User: This site on endoribonuclease YbeY from Calditerrivibrio nitroreducens mixes greasy side chains with charged ones. How can a 74-residue minibinder cover the former without stranding the latter away from water?

Target: MEIIFLIDNEKDYPLNVDMLQDISYEILKHEKISFPFNTAEISLVITDDEEMKEINRLYRKIDSTTDVLSFPINDGKDIKSNILGDIVISYDKAKSQSVENECTIEEEIAFLFIHGLLHLLGYDHDSSEVDEKEMFEMQEDFFQKFFNK

Starting binder: MKSIFDRIKEWVEDKLKKLGFSEEFIEEAMEKAEDVIREVFEEEGVEEVEDDEEFQQIAARVLRELLRSKLIPQ

Computed backbone of the complex, before any changes:
């Protein structure tokens, strides 16, 4: 299985793409997700708070987080396309949150990325409090597994 | 009988509604949809769409291109 990133990082923020690719591969294999093709495509946008706020204005879905947004192409866990969707991360939010969480910005970016990818895979398909808790626990488990924490 | 372009447009419009985009955004995206479909067909070398799996792949790629044109400043 091959992971294809389409990356938009116009401000050239430091970004460990190889790490995010490894994380994506591990999640997709662990969850035994079946694709129509032997590839998965993920669009990743790394941006700032100003542009994130503008993207939020175009979007009416009730999503209270502004650090990461995701736009899944598949319907929940019914994976019919290997084009999974878009993940948009605010570097500004990642930076401030890394300080609060006492981790590296690279680790915080990875944490937010895992969250976005789980959204693309449909793990919060009805946005219930139960689904969000389960998704957060998965996010934590993958993060700790990948970083040996 | 609906054309392949009409089928892709309907699919894309339905997905944009499910994702929660405003009517204004959807109208603007759909004005560009036919041109984006032509670009995707040309880039992928598509002459005919023969099955549901190919349709889903192409329609998803069209949606991605429409979203990227609005999510990334030009």
């Amino acid at each position: 299985m091959e992971i294809i990133f389409l990356i938009d990082n116009e401000k050239d923020y430091p970004l460990n793409v190889d790490m995010l690719q490894d994380i994506s591969y591990e999640i997709l294999k662990h969850e035994k997700i079946s694709f129509p093709f032997n590839t998965a495509e993920i669009s990743l946008v790394i941006t700032d708070d100003e542009e994130m706020k503008e993207i939020n204005r175009l979007y009416r879905k009730i999503d209270s987080t502004t650090d990461v947004l995701s736009f899944p192409i598949n319907d929940g866990k019914d994976i019919k396309s290997n084009i999974l969707g878009d993940i948009v991360i605010s570097y500004d939010k990642a930076k401030s949150q890394s300080v609060e969480n006492e981790c590296t910005i690279e680790e915080e970016i990875a944490f937010l990325f895992i969250h976005g990818l789980l959204h693309l895979l449909g793990y919060d398909h009805d946005s219930s409090e139960v689904d969000e808790k389960e998704m957060f626990e998965m996010q934590e488990d993958f993060f700790q597994k990948f970083f040996n924490k | 009988m609906k054309s392949i372009f009409d089928r892709i447009k309907e699919w894309v419009e339905d997905k944009l509604k499910k994702l929660g985009f405003s009517e204004e955004f959807i109208e603007e995206a759909m004005e560009k949809a036919e041109d984006v479909i032509r670009e995707v067909f040309e880039e992928e070398g598509v002459e005919e769409v023969e099955d549901d799996e190919e349709f889903q792949q192409i329609a998803a790629r069209v949606l991605r291109e429409l979203l990227r044109s609005k999510l990334i400043p030009q």

Reply: Mutations in the binder can probe that. All structures and binding outcomes here are computed predictions, not measurements.

User: Binder Leu67 grazes target Phe71 and Asp86. Could Leu67Met give a tighter hold?

Reply: No, the predicted hold stays similar. Methionine settles against target Phe71, apparently an even hydrophobic trade. The starting binder remains the working design.

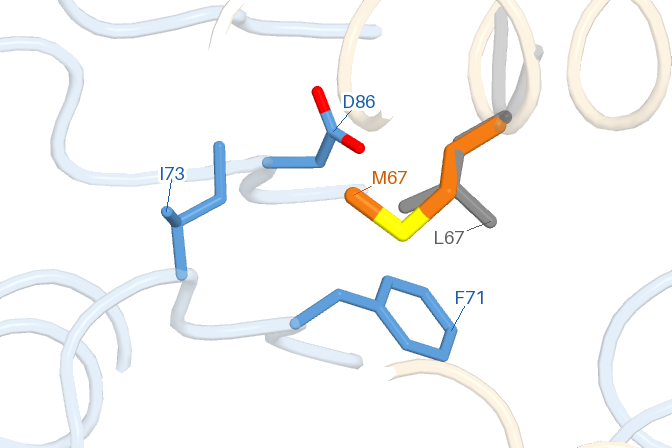
Leu67Met near target Phe71, Ile73 and Asp86, with the old side chain gray, the new one orange and target residues blue. In every panel, a dashed line is a polar contact in that particular model; a bond that most other predictions lack is treated as absent in the text.

User: Binder Arg68 hydrogen-bonds to target Ser43, and Ile72 touches target Asp8 and Val45. With Arg68His+Ile72Phe, would binding get stronger?

Reply: Yes, it is predicted to, and both enter the working design. Histidine makes only glancing contacts, while phenylalanine meets target Val45, Ile55 and Val88. The ring may fill that hydrophobic patch better, though neither mutation is tested alone.

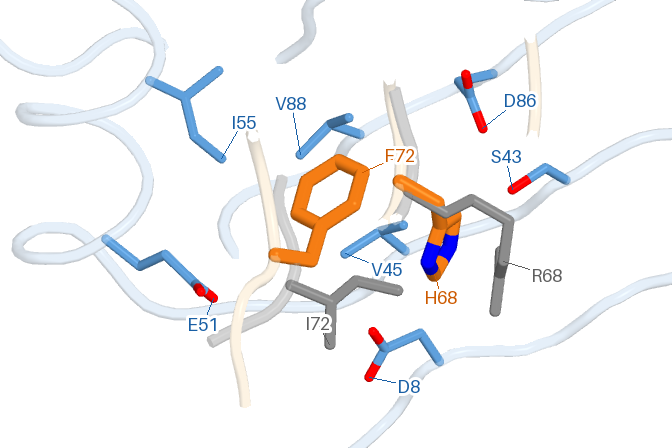
Arg68His+Ile72Phe near target Ser43, Val45, Ile55 and Val88.

User: Binder loop residue Gly20 brushes target Tyr59. Is Gly20Ile bad news for binding?

Reply: Yes, predicted binding suffers. Isoleucine reaches target Phe71, but binder Leu19 and Phe21 lose contacts with target Tyr59. The loop may need glycine's backbone freedom.

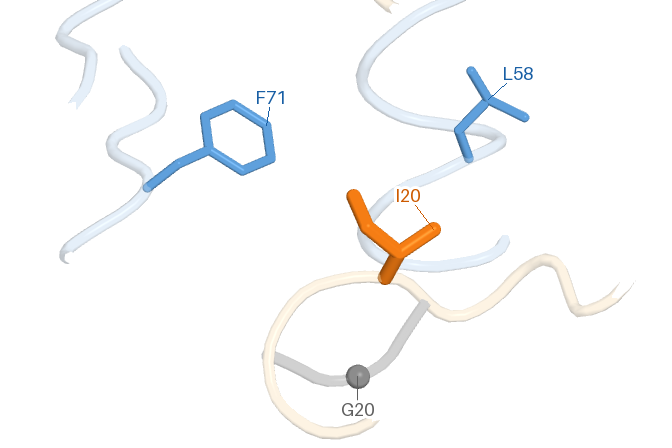
Gly20Ile near target Leu58 and Phe71.

User: Binder Phe25 rests on target Leu58, while Arg61 pairs with target Glu41 and touches Ile83. Is binding preserved in Phe25Met+Arg61Asn?

Reply: No, it is predicted to fall sharply. No reliable bound arrangement emerges, so contacts cannot explain the loss.

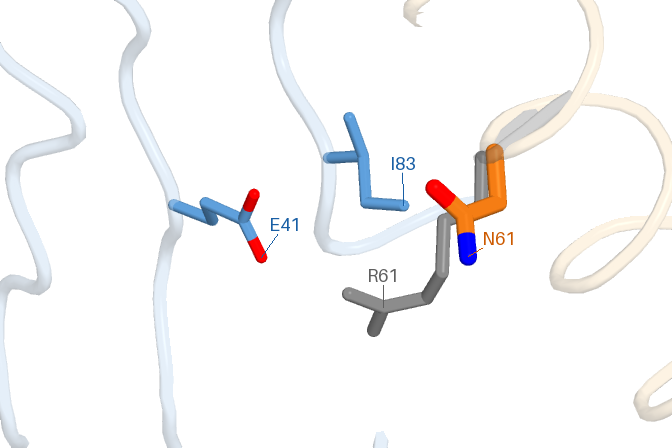
Arg61Asn near target Glu41 and Ile83.

User: Should Gly20Gln+Arg61Asn, replacing that loop glycine and salt-bridging arginine, go into affinity maturation?

Reply: No, it seems to undermine modelled binding. Glutamine only skims target Tyr59, and asparagine keeps target Ile83 but loses the Glu41 bridge. Either mutation could be responsible.

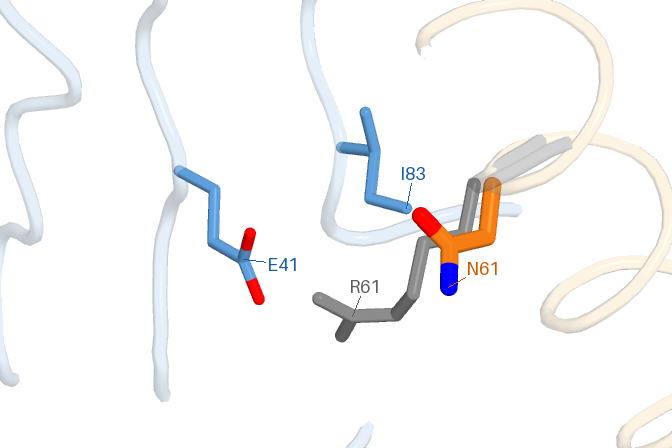
Arg61Asn beside target Glu41 and Ile83.

User: The binder's terminal Gln74 hardly reaches target Glu10. Is the Gln74Arg variant a weaker or stronger partner?

Reply: Far stronger, by prediction, so it becomes the working design. Arginine forms salt bridges with target Asp8, Glu10 and Glu51. Its long, positively charged side chain probably suits these clustered carboxylates.

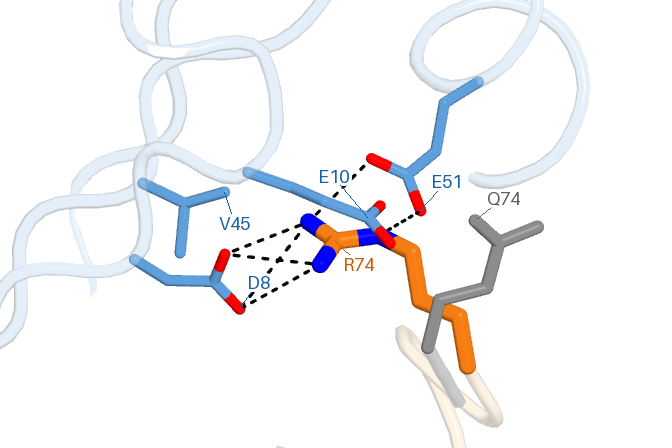
Gln74Arg near target Asp8, Glu10 and Glu51.

User: Binder Lys15 bonds to target Asp75 and the Ile73 backbone, while Gln57 touches target Phe37 and hydrogen-bonds to Asn82. Could Lys15Phe+Gln57Lys tighten the hold?

Reply: No, a looser hold is expected. Phenylalanine lies against target Ile73 and Asn74, and lysine keeps target Phe37. Packing apparently fails to repay the polar bonds lost at both positions.

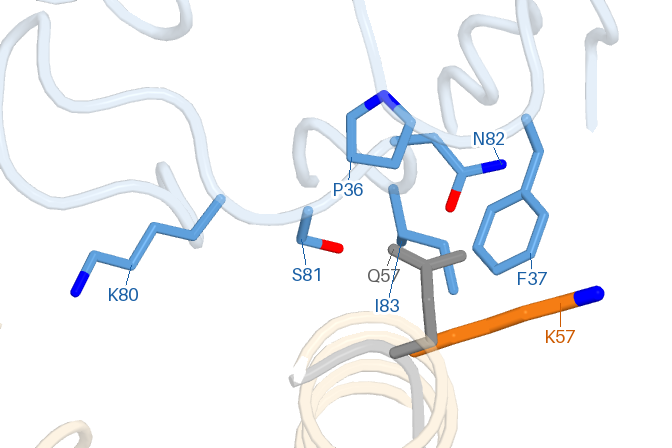
Gln57Lys near target Phe37 and Asn82.

User: Binder Phe21 sits against target Tyr59 and Phe71. Would Phe21Leu strengthen binding?

Reply: No, predicted binding weakens instead. Leucine retains only target Tyr59, suggesting that the larger ring is needed to span both aromatics.

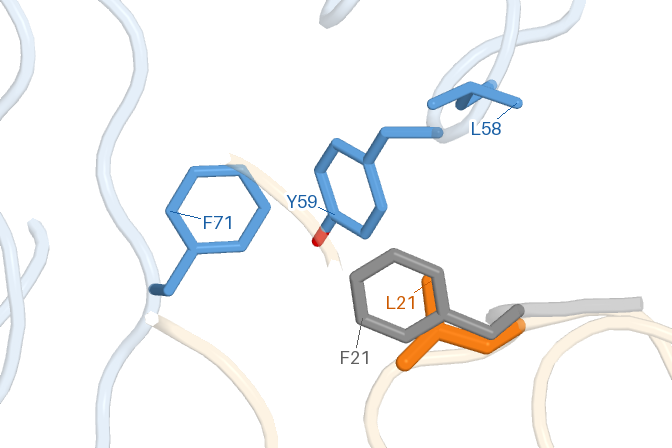
Phe21Leu near target Tyr59 and Phe71.

User: Binder Gly20 skims target Tyr59, and Arg74 bridges the acidic cluster. Is Gly20Leu+Arg74Tyr bad news?

Reply: Yes, computed binding suffers badly. Leucine adds little contact, and tyrosine hydrogen-bonds to target Asp8 but cannot form salt bridges. Lost charge is a likely cause, though the loop change may contribute.

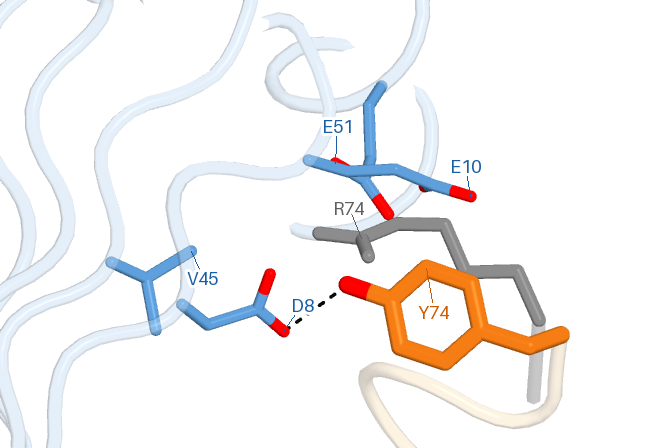
Arg74Tyr near target Asp8, Glu10 and Glu51.

User: Arg74Glu reverses the charge facing those target acids. Is binding preserved?

Reply: No, it is greatly reduced in the prediction. Glutamate scarcely touches target Glu10, presumably repelled by the cluster.

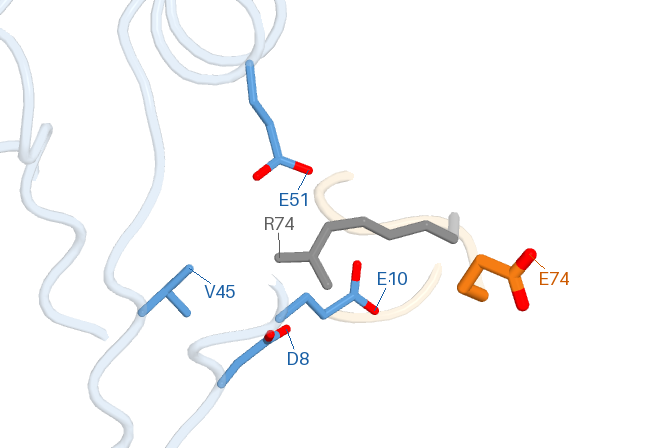
Arg74Glu near target Asp8, Glu10 and Glu51.

User: Leu19, in the binder's first helix, contacts target Phe71 and Pro72, and its backbone bonds to target Tyr59. Should Leu19Ile go into affinity maturation?

Reply: It is optional, as predicted binding seems unaffected. Isoleucine keeps the backbone bond and shifts its packing to target Tyr59, perhaps an equal exchange. The working design keeps leucine.

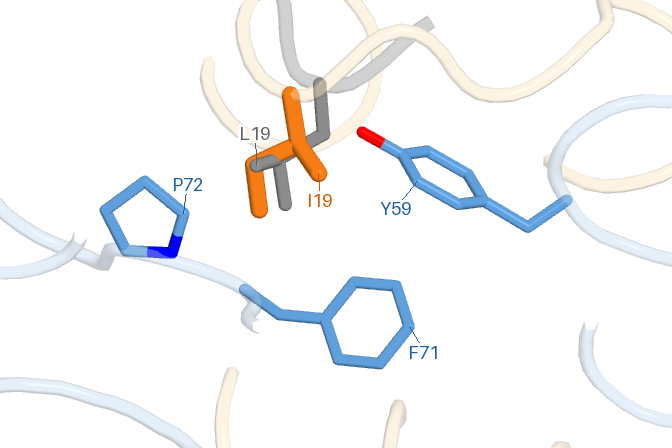
Leu19Ile near target Tyr59, Phe71 and Pro72.

User: Arg74Leu puts a hydrocarbon where arginine pairs with the target's acids. Is that a weaker or stronger partner?

Reply: Much weaker, it appears from the prediction. Leucine leans on target Glu10, but packing seems a poor substitute for charge pairing.

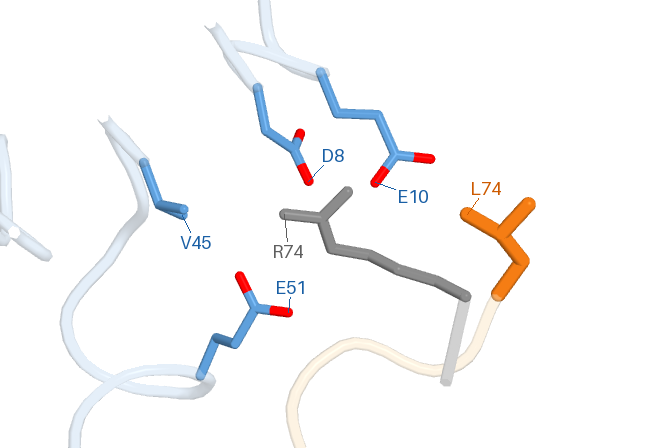
Arg74Leu near target Asp8, Glu10 and Glu51.

User: Binder Arg61 bridges to target Glu41, and Phe72 contacts target Val45, Glu51, Ile55 and Val88. Could Arg61Tyr+Phe72Met give a tighter hold?

Reply: No, the modelled hold is far looser. Tyrosine touches only target Ile83, and methionine only target Val45. The missing bridge and the emptier hydrophobic patch may both matter.

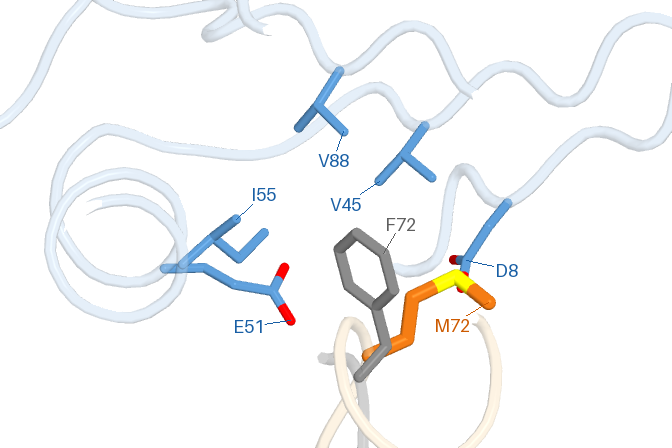
Phe72Met near target Val45, Ile55 and Val88.

User: Binder Ser22 grazes target Lys61, and Leu67 now rests on target Phe71. With Ser22Pro+Leu67Met, would binding get stronger?

Reply: Yes, it is expected to, and both join the working design. Proline nestles against target Tyr59 and Lys61, while methionine keeps target Phe71. Since Leu67Met alone is neutral in the starting binder, proline is the likelier contributor, perhaps by stiffening its loop.

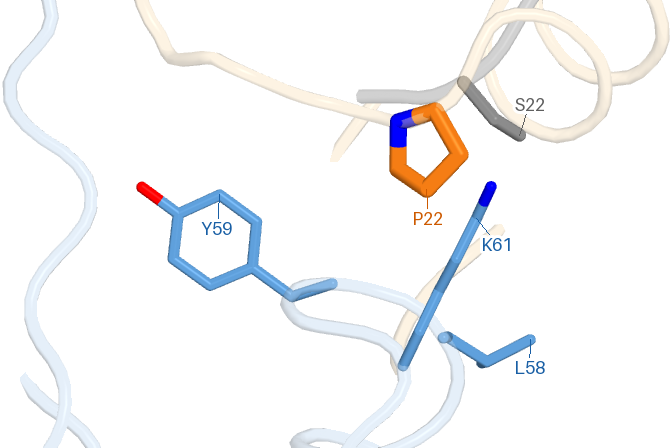
Ser22Pro near target Tyr59 and Lys61.

User: Binder Phe25 touches target Leu58, and Arg74 holds the acidic cluster. Is Phe25Ile+Arg74Gln bad news?

Reply: Yes, predicted binding suffers heavily. Isoleucine still reaches target Leu58, but glutamine finds no lasting partner. That points toward the lost salt bridges without clearing Phe25Ile.

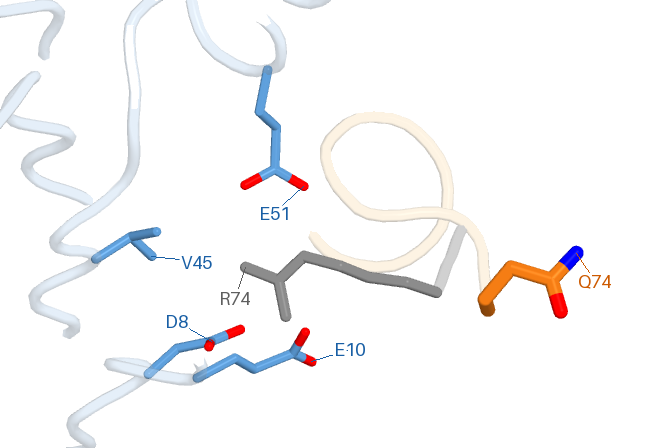
Arg74Gln near target Asp8, Glu10 and Glu51.

User: Binder Phe25 and Leu71 lie against target Leu58 and Phe71, respectively. Is binding preserved in Phe25Arg+Leu71Gln?

Reply: No, computed binding drops steeply, and the binder cannot be placed with confidence. Polar side chains plausibly suit this greasy surface poorly, but no contacts are available to confirm it.

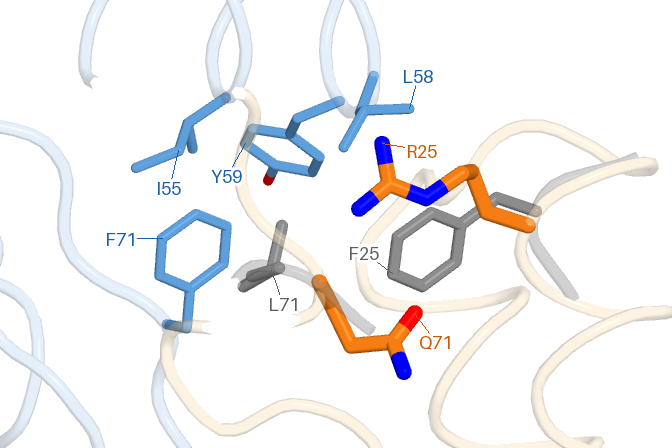
Phe25Arg+Leu71Gln laid onto the earlier design's pose, near target Ile55, Leu58, Tyr59 and Phe71.

User: Should Arg74Tyr alone, replacing the arginine at the target's acids, go into affinity maturation?

Reply: No, it seems to undermine predicted binding severely. Tyrosine merely brushes target Glu10, so losing the salt bridges appears costly even with binder Gly20 intact.

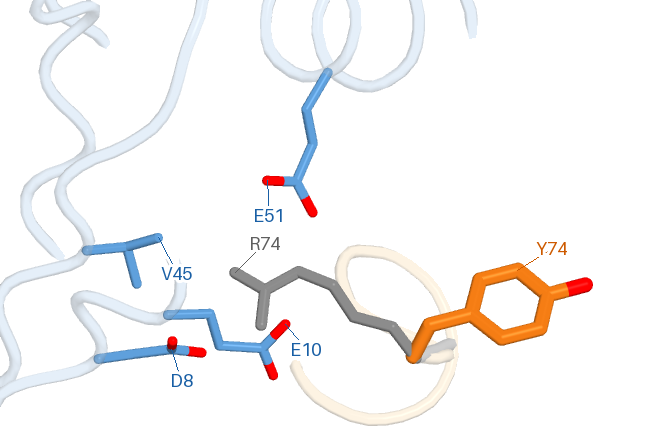
Arg74Tyr beside target Asp8, Glu10 and Glu51.

User: Gln56, in the binder's third helix, touches target Lys80. Is the Gln56Tyr variant a weaker or stronger partner?

Reply: Stronger, the prediction suggests, and it becomes the working design. Tyrosine covers both Lys80 and Ser81 of the target, probably offering that loop a broader surface.

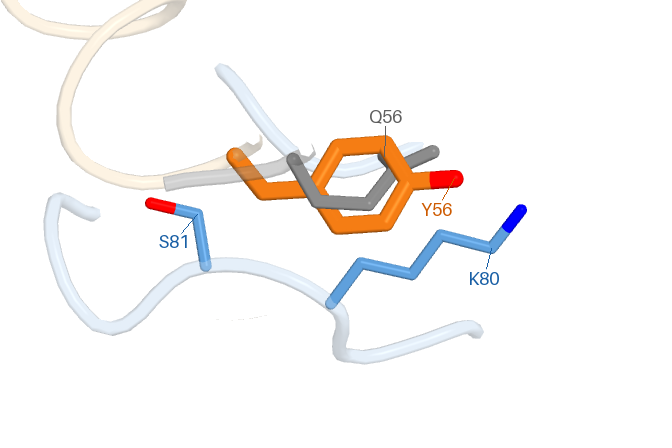
Gln56Tyr near target Lys80 and Ser81.

User: Binder Leu71 contacts target Leu58 and Phe71, while Phe72 covers target Val45, Ile55 and Val88. Could Leu71Val+Phe72Tyr tighten the hold?

Reply: No, a far looser hold is predicted. Valine touches target Ile55 instead, and tyrosine keeps the ring's contacts while hydrogen-bonding to target Asp86. Valine may be too short, or burying the hydroxyl may cost more than its bond returns.

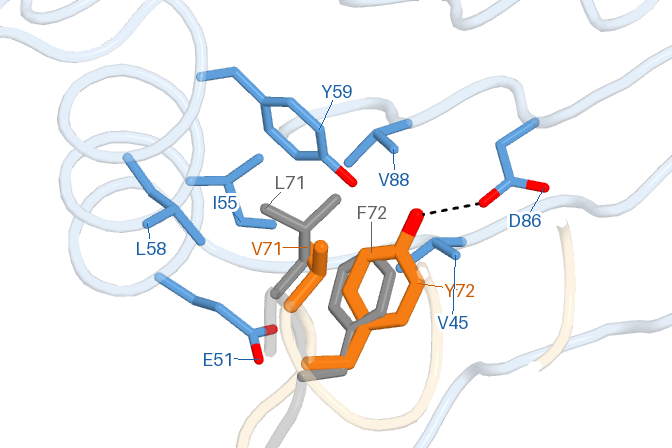
Leu71Val+Phe72Tyr near target Val45, Ile55, Leu58, Asp86 and Val88.

User: Which design comes out best?

Reply: The one carrying Ser22Pro+Gln56Tyr+Leu67Met+Arg68His+Ile72Phe+Gln74Arg, which is predicted to bind far better than the start.

Its sequence: MKSIFDRIKEWVEDKLKKLGFPEEFIEEAMEKAEDVIREVFEEEGVEEVEDDEEFYQIAARVLRELMHSKLFPR

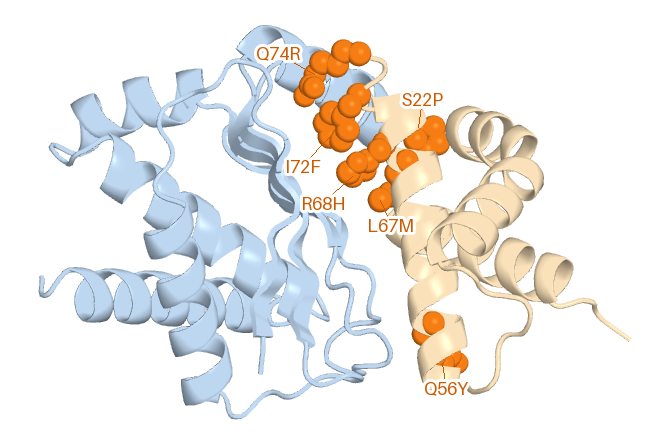
The final complex, with the target pale blue, the binder pale orange and side chains that differ from the start as orange spheres.

User: What does this target want from a binder?

Reply: The predictions most clearly favor arginine at binder position 74, facing target Asp8, Glu10 and Glu51. They also favor aromatic rings at binder position 21, spanning target Tyr59 and Phe71, and at 56, against target Lys80 and Ser81.

Paired mutations give less direct support to binder Phe72 on the target's Val45 patch, Pro22 in the loop, and large hydrophobic residues at 25 and 71. The same holds for binder Lys15 and Arg61, opposite target Asp75 and Glu41.

The predictions argue against neutral or acidic residues at binder position 74, bulk in place of Gly20, trading salt bridges for packing, and making the hydrophobic anchors smaller or more polar.